Nanobody mutations against a DUF2249 domain-containing protein from Roseateles

Target sequence: MAELCLQGLDDCAAHERLLARFDALPLGHSLDLLAADDPQPLFFQLASARPGQFDWRYLEQGPTLWRVRLLRLAEAPPRPCQESCPCSLRGDR

Starting nanobody, numbered sequentially rather than by an antibody scheme: QVQLVESGGGLVQAGDSLRLSCAASGLLSSFYQVGWFRQAPGREREFVASINNGGRTKYGTDSVKGRFAISRDNAKNTMYLQMNSLKPEDTAVYYCAAASLTDGRLGPVYWGQGTQVTVSS

Co-folded model of the target and the binder:
């Protein structure tokens, strides 16, 4: 079970760690966030950065332990192809 | 559906105060969490302040704590951010945001279009 403890992190560090761990999640996998108080500012930051890509569910709502299950729902849309794919073809003609 | 509209931004001098307003097109009381975020050019959106249904507030960095105060007036369907002792580093587009809580799930999120606050030295 993947967990991320937010206690002791300032807001910038918490956001950076959350994004890194979220982006590493396989589709359909989850990450539990553990905090001493409501981590809801991170919800809005993640919703801004990764819209539509996650489900945020409180499993525990304090008063001393907050647990949020963050589920990855979808990968980001594919970037435009840059490797020699596809389409390729072009033959050099 | 629900729309959030910010107002009250503008150009002011360091030391001035501004009050931002965020008007909701639906019932503000139906949102579990409402809050303010800001974004300066070239930076990520930064948490400023939030207030929940129970009136519990949270503030971002120490630089805003003690200078800014969030409030909500459910009867007027409006949330406010009182900003005092403004500094040039407070210059940003300020966004209001809201989310419902249903069966333990937070979302979807609604964002306003933003209001510019510019603080000259």
């Amino acid at each position: 079970m993947a967990e991320l403890c937010l206690q002791g992190l300032d807001d910038c560090a918490a956001h950076e760690r959350l994004l890194a761990r979220f982006d590493a999640l396989p589709l359909g996998h989850s990450l539990d966030l553990l905090a001493a108080d409501d981590p809801q500012p991170l919800f809005f930051q993640l919703a801004s950065a990764r819209p539509g890509q996650f489900d945020w569910r409180y499993l525990e709502q304090g008063p001393t332990l907050w647990r949020v299950r963050l589920l990855r729902l979808a990968e980001a849309p594919p970037r435009p192809c840059q490797e020699s794919c596809p389409c390729s073809l072009r033959g050099d003609r | 559906q629900v729309q959030l509209v910010e107002s009250g931004g503008g150009l002011v001098q360091a030391g001035d105060s501004l009050r931002l307003s965020c008007a909701a097109s639906g019932l503000l009381s139906s949102f579990y969490q409402v809050g303010w975020f800001r974004q300066a050019p070239g930076r990520e959106r930064e948490f400023v302040a939030s207030i929940n249904n129970g009136g519990r507030t949270k503030y971002g960095t120490d630089s805003v704590k003690g200078r800014f105060a969030i409030s909500r007036d459910n009867a007027k369907n409006t949330m406010y951010l009182q900003m005092n002792s403004l500094k040039p580093e407070d210059t940003a587009v300020y966004y209001c945001a809201a989310a419902s809580l249903t069966d333990g799930r937070l979302g979807p999120v609604y964002w306003g279009q933003g209001t510019q606050v510019t603080v000259s030295s």

All structures here are predicted, and every verdict on binding is computed from them rather than measured.

1. Q: Could you tell me whether R105V tends to improve or spoil predicted binding? A: It seems to do neither. In the binder's CDR3, Arg105 forms a salt bridge with target Asp55 but also lies near the like-charged Arg57. Valine simply rests against both, so losing the attraction and the repulsion together may cancel out. The starting design remains the incumbent.

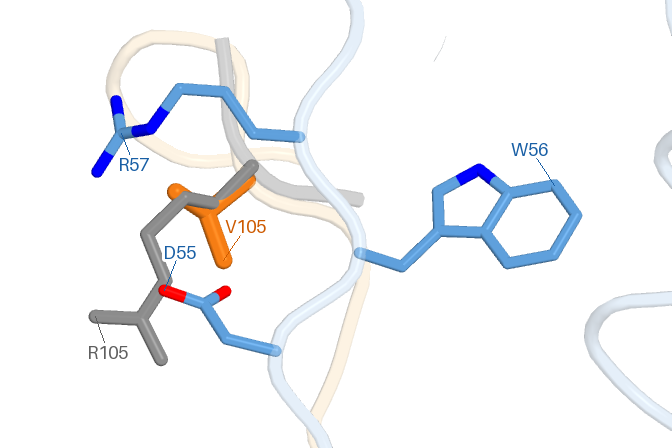
R105V beside target Asp55, Trp56 and Arg57, with the old side chain gray, the new one orange and target residues blue. Only one of the repeated predictions is pictured each time, with dashes for its possible hydrogen bonds; the description keeps to bonds found in a majority of the models.

2. Q: Is the Q33Y variant predicted to bind worse than the incumbent? A: No, better. The binder's Gln33, in CDR1, hydrogen-bonds to target Gln40 and lies against Gln40 and Phe44. Tyrosine keeps that packing and hydrogen-bonds to Asp38 instead, while binder Phe37 loses touch with target Gln45. An aromatic ring plausibly suits the exposed Phe44 better than an amide does. Q33Y is carried forward.

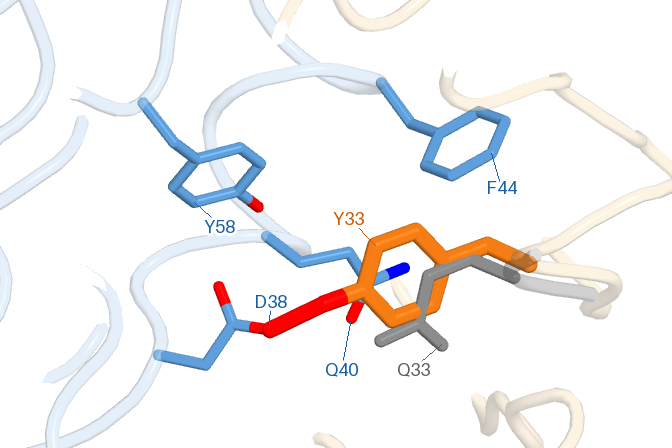
Q33Y with target Asp38, Gln40, Phe44 and Tyr58.

3. Q: Would R56W hurt how this binder sticks to the target? A: No, the prediction shows no real effect. In this pose, neither arginine nor tryptophan at this CDR2 position makes lasting contact with the target, so there seems little to gain or lose. The incumbent keeps Arg56.

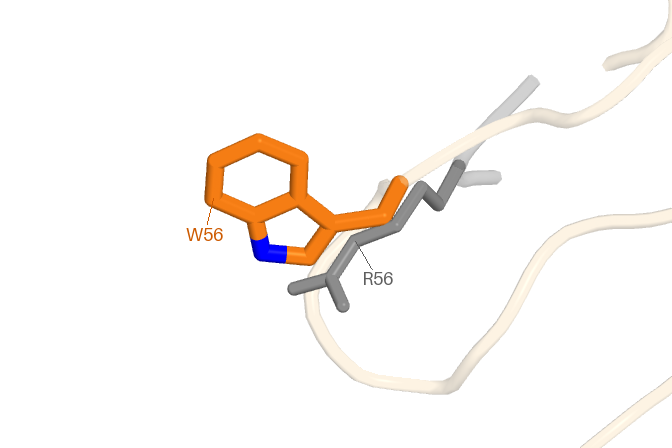
R56W, with no target residue near enough to be drawn.

4. Q: Is Y33W/G107A worth synthesizing if my goal is tighter binding? A: No, it is predicted to bind far worse. Tryptophan still meets target Gln40 and Phe44, but its hydrogen bond goes to Gln40 rather than Asp38. In CDR3, Gly107 grazes target Phe43, whereas alanine has no stable contact. The pose shifts, costing binder Ser50 its bond to Gln40 and binder Lys58 and Trp111 their packing. Either added bulk could be responsible, and neither mutation is kept.

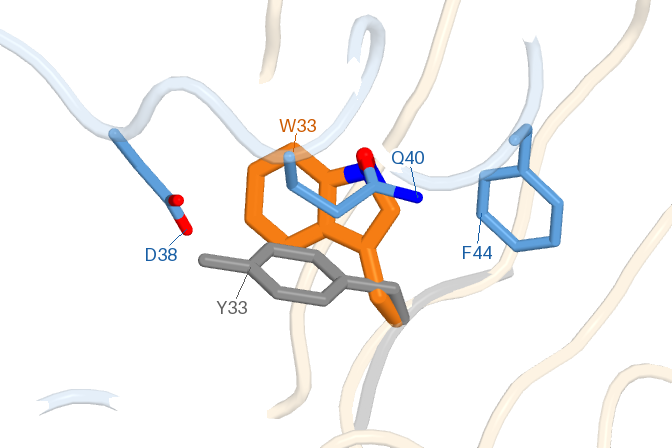
Y33W with target Asp38, Gln40 and Phe44, the old binder overlaid on the new pose.

5. Q: True or false: compared with the incumbent, Y33L/K58R changes predicted binding very little. A: False; it improves. Leucine gives up the bond to target Asp38 but adds Phe43 to its Gln40 and Phe44 contacts, a natural hydrophobic match. In CDR2, arginine moves the salt bridge from target Asp37 to Asp11, keeps the Asp38 backbone bond and Pro41 contact, and adds packing on Gln40. As the pose shifts, binder Tyr32 engages target Asp38 and Tyr58 and binder Ser50 settles against Gln40, while binder Ala99, Val109 and Trp111 lose some contact. The credit cannot be divided, and both mutations are carried forward.

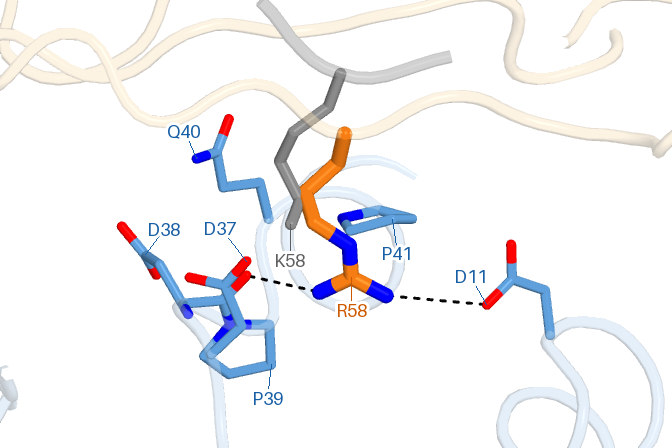
K58R with target Asp11, Asp37, Asp38, Gln40 and Pro41.

6. Q: Does L101I reduce the binder's predicted affinity? A: No, it seems steady. Leucine and isoleucine at this CDR3 position both lean on target Tyr58, which apparently accepts either branching pattern. The incumbent keeps Leu101.

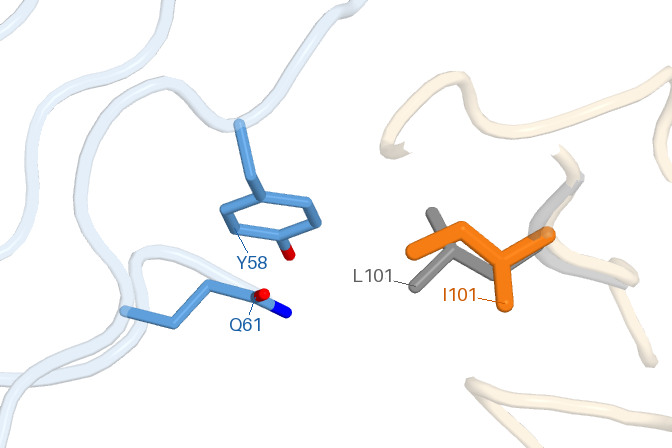
L101I with target Tyr58 and Gln61.

7. Q: Could you say whether R105Q/L106Q tends to improve or spoil binding? A: It is predicted to spoil it. The binder's Gln105 replaces the salt bridge with hydrogen bonds to target Asp55 and Arg57, and its Asp103 gains a backbone bond to Arg57. Gln106, also in CDR3, retains leucine's backbone bond to target Trp56 and its place among Phe43, Trp56 and Tyr58. Since position 105 tolerates valine, a polar amide in that aromatic pocket is the likelier cause, though it is not tested alone. The incumbent stays.

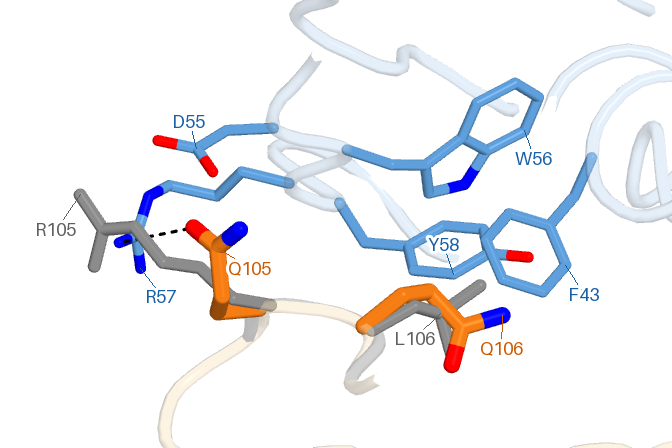
R105Q/L106Q with target Phe43, Asp55, Trp56, Arg57 and Tyr58.

8. Q: Is F31I/R56W/L101I worse at binding the target than the incumbent? A: No, it is predicted to be better. Position 31 in CDR1 makes no consistent contact either way, and position 101 stays on target Tyr58. Unlike in variant 3, the binder's Arg56 now reaches the target, forming a salt bridge with Asp37, bonding to the Pro63 backbone and touching Pro63 and Trp66. Tryptophan trades those polar links for packing across Asp37, Pro63 and Trp66, and keeps a backbone bond to Gln40. A broad ring against proline and tryptophan could explain the gain, but no mutation is isolated here. All three are carried forward.

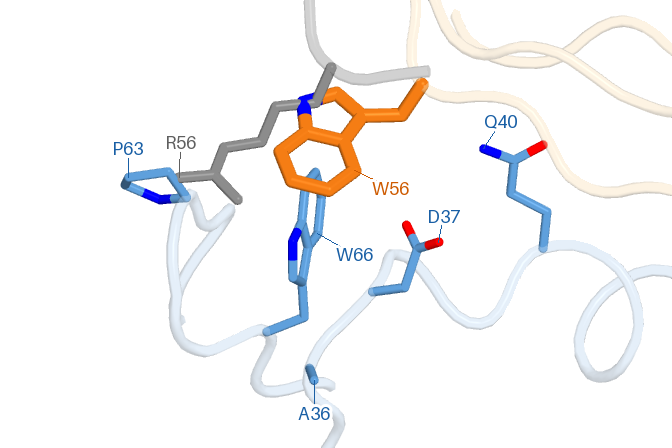
R56W with target Ala36, Asp37, Gln40, Pro63 and Trp66.

9. Q: Would T57I/L106F hurt the binder's hold on the target? A: Yes, it is predicted to hurt badly. Position 57 in CDR2 only brushes the target with either residue. Phe106 keeps target Phe43 and Trp56 and reaches Phe54, but loses Tyr58 and the backbone bond to Trp56. The pose moves, binder Gly104 loses its backbone bond to Tyr58, and binder Trp56 and Arg105 lose packing. The ring may be too large to let CDR3 lie along the target strand, although T57I could contribute. Neither is kept.

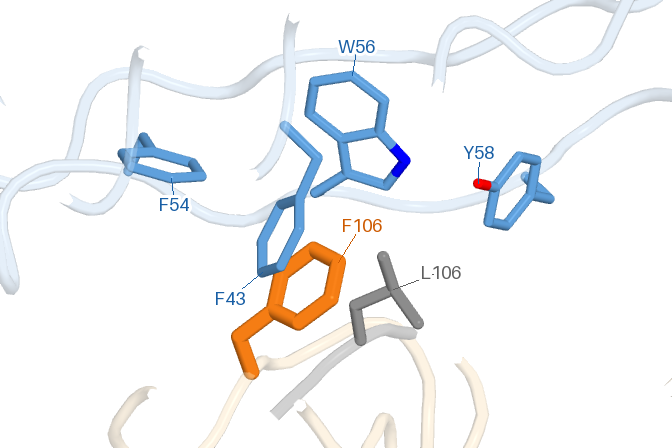
L106F with target Phe43, Phe54, Trp56 and Tyr58.

10. Q: Is L33W/I101F worth making for tighter binding? A: No, its predicted binding is far weaker. The binder's Phe101 still touches target Tyr58, but Trp33 lacks leucine's contact with Phe43. In the shifted pose, binder Ala99 gains target Phe44, while binder Tyr32 loses Asp38 and Tyr58 and Ser50 stops packing against Gln40. Together with variant 4, this suggests that tryptophan is too bulky at 33, though it has a partner mutation both times. The incumbent stands.

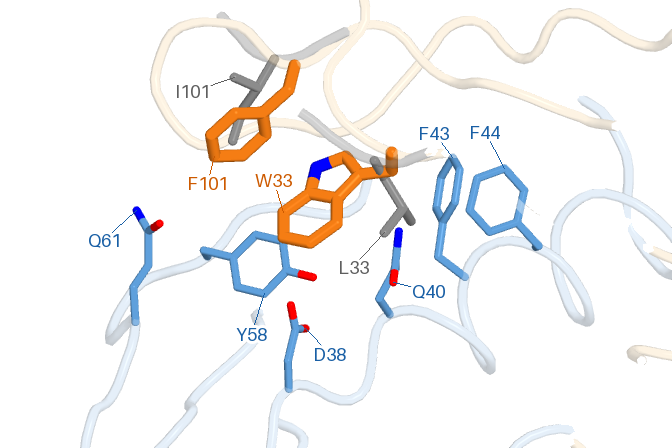
L33W/I101F with target Asp38, Gln40, Phe43, Phe44, Tyr58 and Gln61.

11. Q: True or false: A97M leaves predicted binding almost unchanged. A: False; it deteriorates. At the base of CDR3, alanine and methionine both contact target Phe44, but with methionine the binder's Leu33 loses target Phe43. The longer side chain probably crowds a spot that a methyl group already fills. Ala97 is retained.

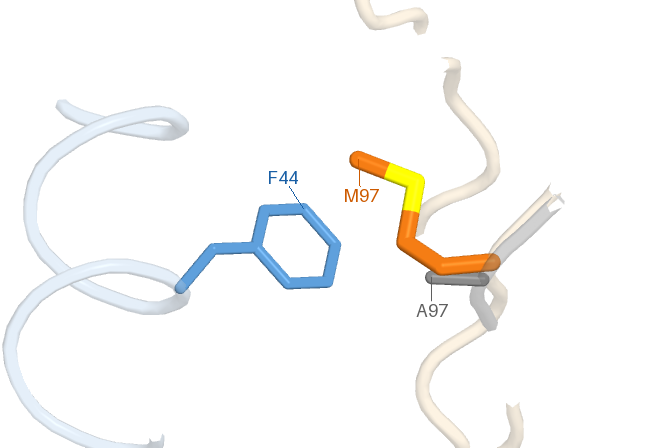
A97M with target Phe44.

12. Q: Does S50N/V109F reduce affinity for the target? A: Yes, predicted affinity falls sharply. In the incumbent, CDR2's Ser50 hydrogen-bonds to and sits against target Gln40, while CDR3's Val109 lies on Phe43 and Phe44. The variant cannot be placed reliably on the target, so there are no new contacts to explain the result. Both replacements are larger, which makes crowding a reasonable guess. Neither is adopted.

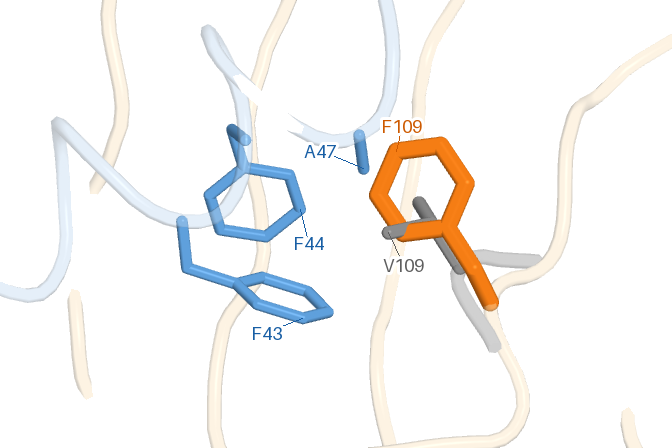
V109F with target Phe43, Phe44 and Ala47.

13. Q: Please tell me whether N52Q tends to improve or spoil binding. A: It is predicted to spoil it severely. The binder's Asn52, in CDR2, hydrogen-bonds to target Asp38. Glutamine lies against Gln40 without making that bond, and binder Trp56 loses target Asp37. The amide is the same but one carbon farther out, so exact reach appears to matter. Asn52 stays.

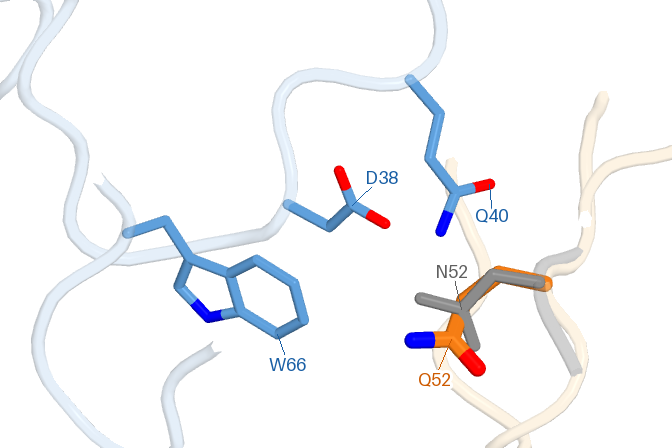
N52Q with target Asp38, Gln40 and Trp66.

14. Q: Is Y32R/L33E expected to bind worse than the incumbent? A: Yes, much worse. In CDR1, Arg32 gains a salt bridge with target Asp38 and a hydrogen bond to Gln61, but gives up tyrosine's packing on Tyr58. Glu33 loses target Phe43 and brings a negative charge near Asp38. The pose changes, and binder Ser50, Ile51 and Asn52 lose interactions with Gln40 or Asp38. The new salt bridge apparently cannot repay the repulsion and lost contacts. The incumbent is unchanged.

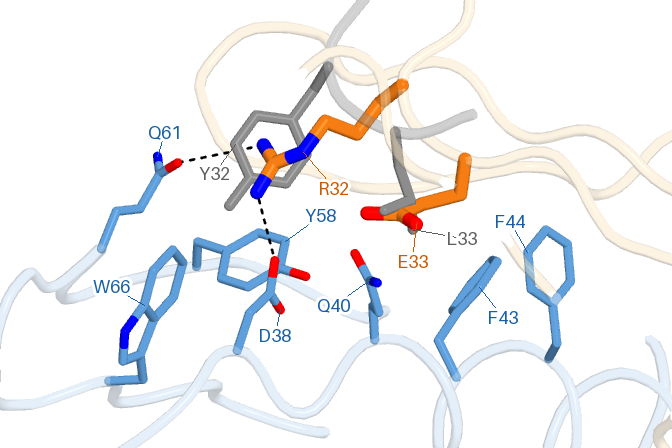
Y32R/L33E with target Asp38, Gln40, Phe43, Phe44, Tyr58, Gln61 and Trp66.

15. Q: Would D103Y/L106V hurt how the binder sticks? A: Yes, it is predicted to. CDR3's Asp103 just skims target Arg57, whereas Tyr103 makes a backbone hydrogen bond to it. Val106 keeps all of leucine's partners, but binder Ile101 comes away from target Tyr58. Valine may underfill the pocket, or Tyr103 may disturb the loop; the contacts do not settle which. Both are dropped.

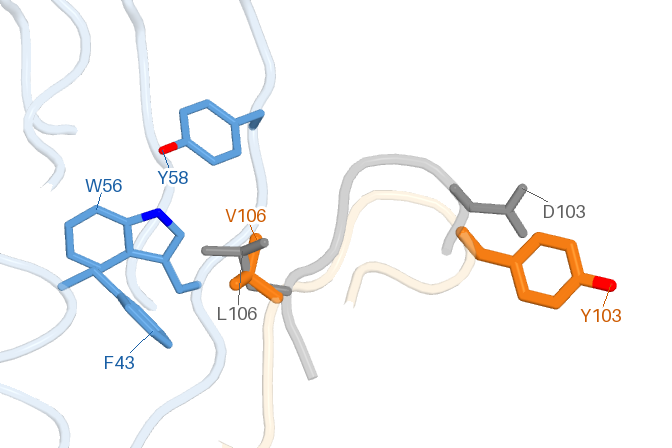
D103Y/L106V with target Phe43, Trp56 and Tyr58.

16. Q: If I want tighter binding, is S50I/R58S worth synthesizing? A: No, it is expected to bind far worse. The binder's Ile50 touches target Gln40, Pro41 and Phe44, but its side chain cannot make serine's hydrogen bond to Gln40. Ser58 is too short for arginine's links to target Asp11 and the Asp38 backbone. Binder Ile51 also loses its backbone bond to Gln40, and binder Trp56 leaves Pro63. Extra hydrophobic contact seems a poor exchange for CDR2's polar network. The incumbent remains.

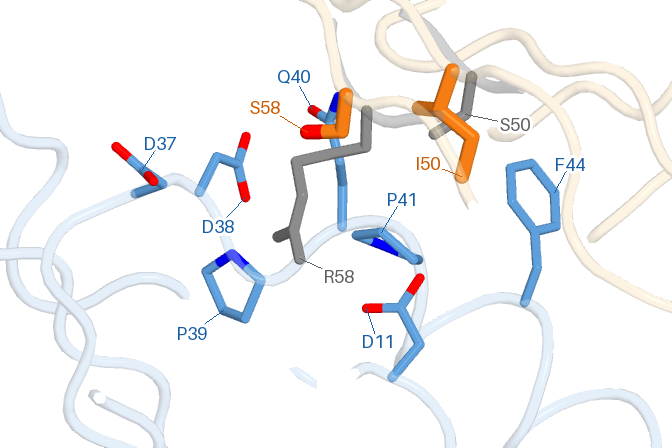
S50I/R58S with target Asp11, Asp37, Asp38, Gln40, Pro41 and Phe44.

17. Q: True or false: N52H makes little difference to predicted binding. A: False; it deteriorates greatly. Histidine loses asparagine's hydrogen bond to target Asp38 and only grazes Asp38, Gln40 and Trp66, though binder Ser50 gains contact with Phe44. As with glutamine, a larger polar side chain seems unable to reproduce the bond's geometry. Asn52 is kept.

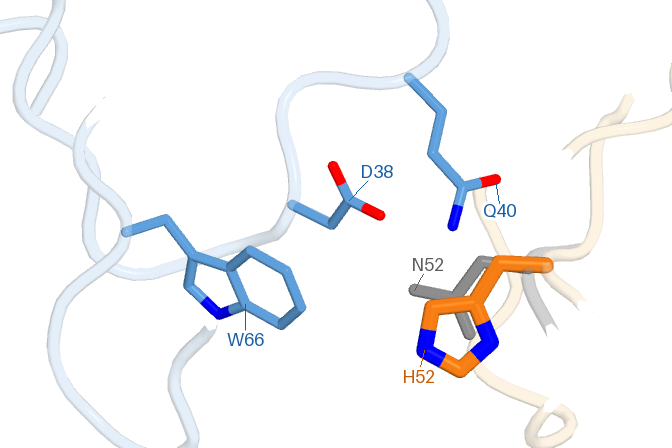
N52H with target Asp38, Gln40 and Trp66.

18. Q: Does Y32D/I51L/G104M lower the binder's affinity? A: Yes, the predicted drop is large. The binder's Asp32 loses tyrosine's hold on target Asp38 and Tyr58, and the pose shifts. Leu51 in CDR2 keeps the backbone bond to target Gln40, while Met104 in CDR3 keeps the one to Tyr58 and adds packing there. Y32D is the leading suspect, since it replaces a hydrogen-bond donor to Asp38 with a like charge, but the other mutations are not cleared. None is kept.

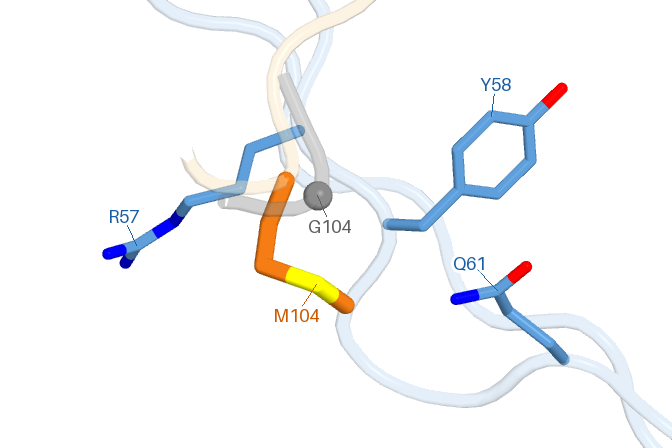
G104M with target Arg57, Tyr58 and Gln61.

The best design overall is variant 8, which carries F31I/Q33L/R56W/K58R/L101I relative to the start. It is predicted to bind far better than the starting nanobody, with a confidently modelled interface.

Final sequence: QVQLVESGGGLVQAGDSLRLSCAASGLLSSIYLVGWFRQAPGREREFVASINNGGWTRYGTDSVKGRFAISRDNAKNTMYLQMNSLKPEDTAVYYCAAASITDGRLGPVYWGQGTQVTVSS

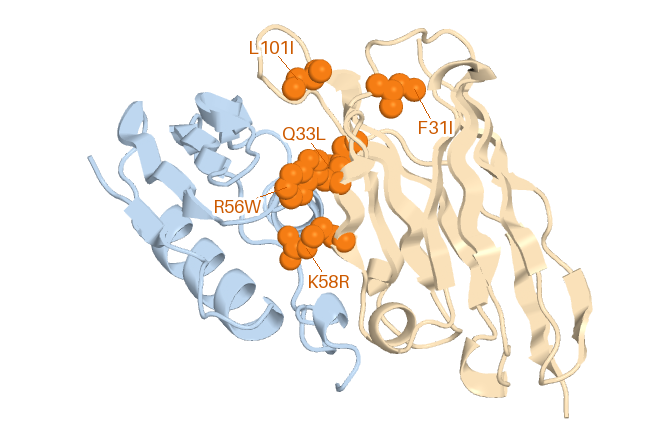
The whole final complex, with the target pale blue, the binder pale orange and side chains that differ from the start as orange spheres.

On the target's helical Phe43 and Phe44, the predictions favor modest hydrophobic side chains: the binder's Leu33, Ala97, Ala99 and Val109, backed by framework Phe37, with Phe47 on neighboring Pro41. Along the target strand, they favor binder Leu106 among Phe43, Trp56 and Tyr58, with backbone bonds from binder positions 104 and 106 intact. Position 101 accepts leucine or isoleucine, and the salt bridge from position 105 looks dispensable.

Around target Asp38 and Gln40, the predictions favor precisely placed polar groups from binder Tyr32, Ser50, Asn52 and Arg58, the last also reaching Asp11. Binder Trp56 appears to suit target Pro63 and Trp66 once the pose brings it within reach.

The clearest things to avoid, each tested alone, are glutamine or histidine at binder position 52 and methionine at 97. Combined mutations also argue, less directly, against tryptophan at 33, acidic residues at 32 or 33, larger residues at 50 or 109, a short side chain at 58, and a polar, smaller or bulkier replacement for Leu106.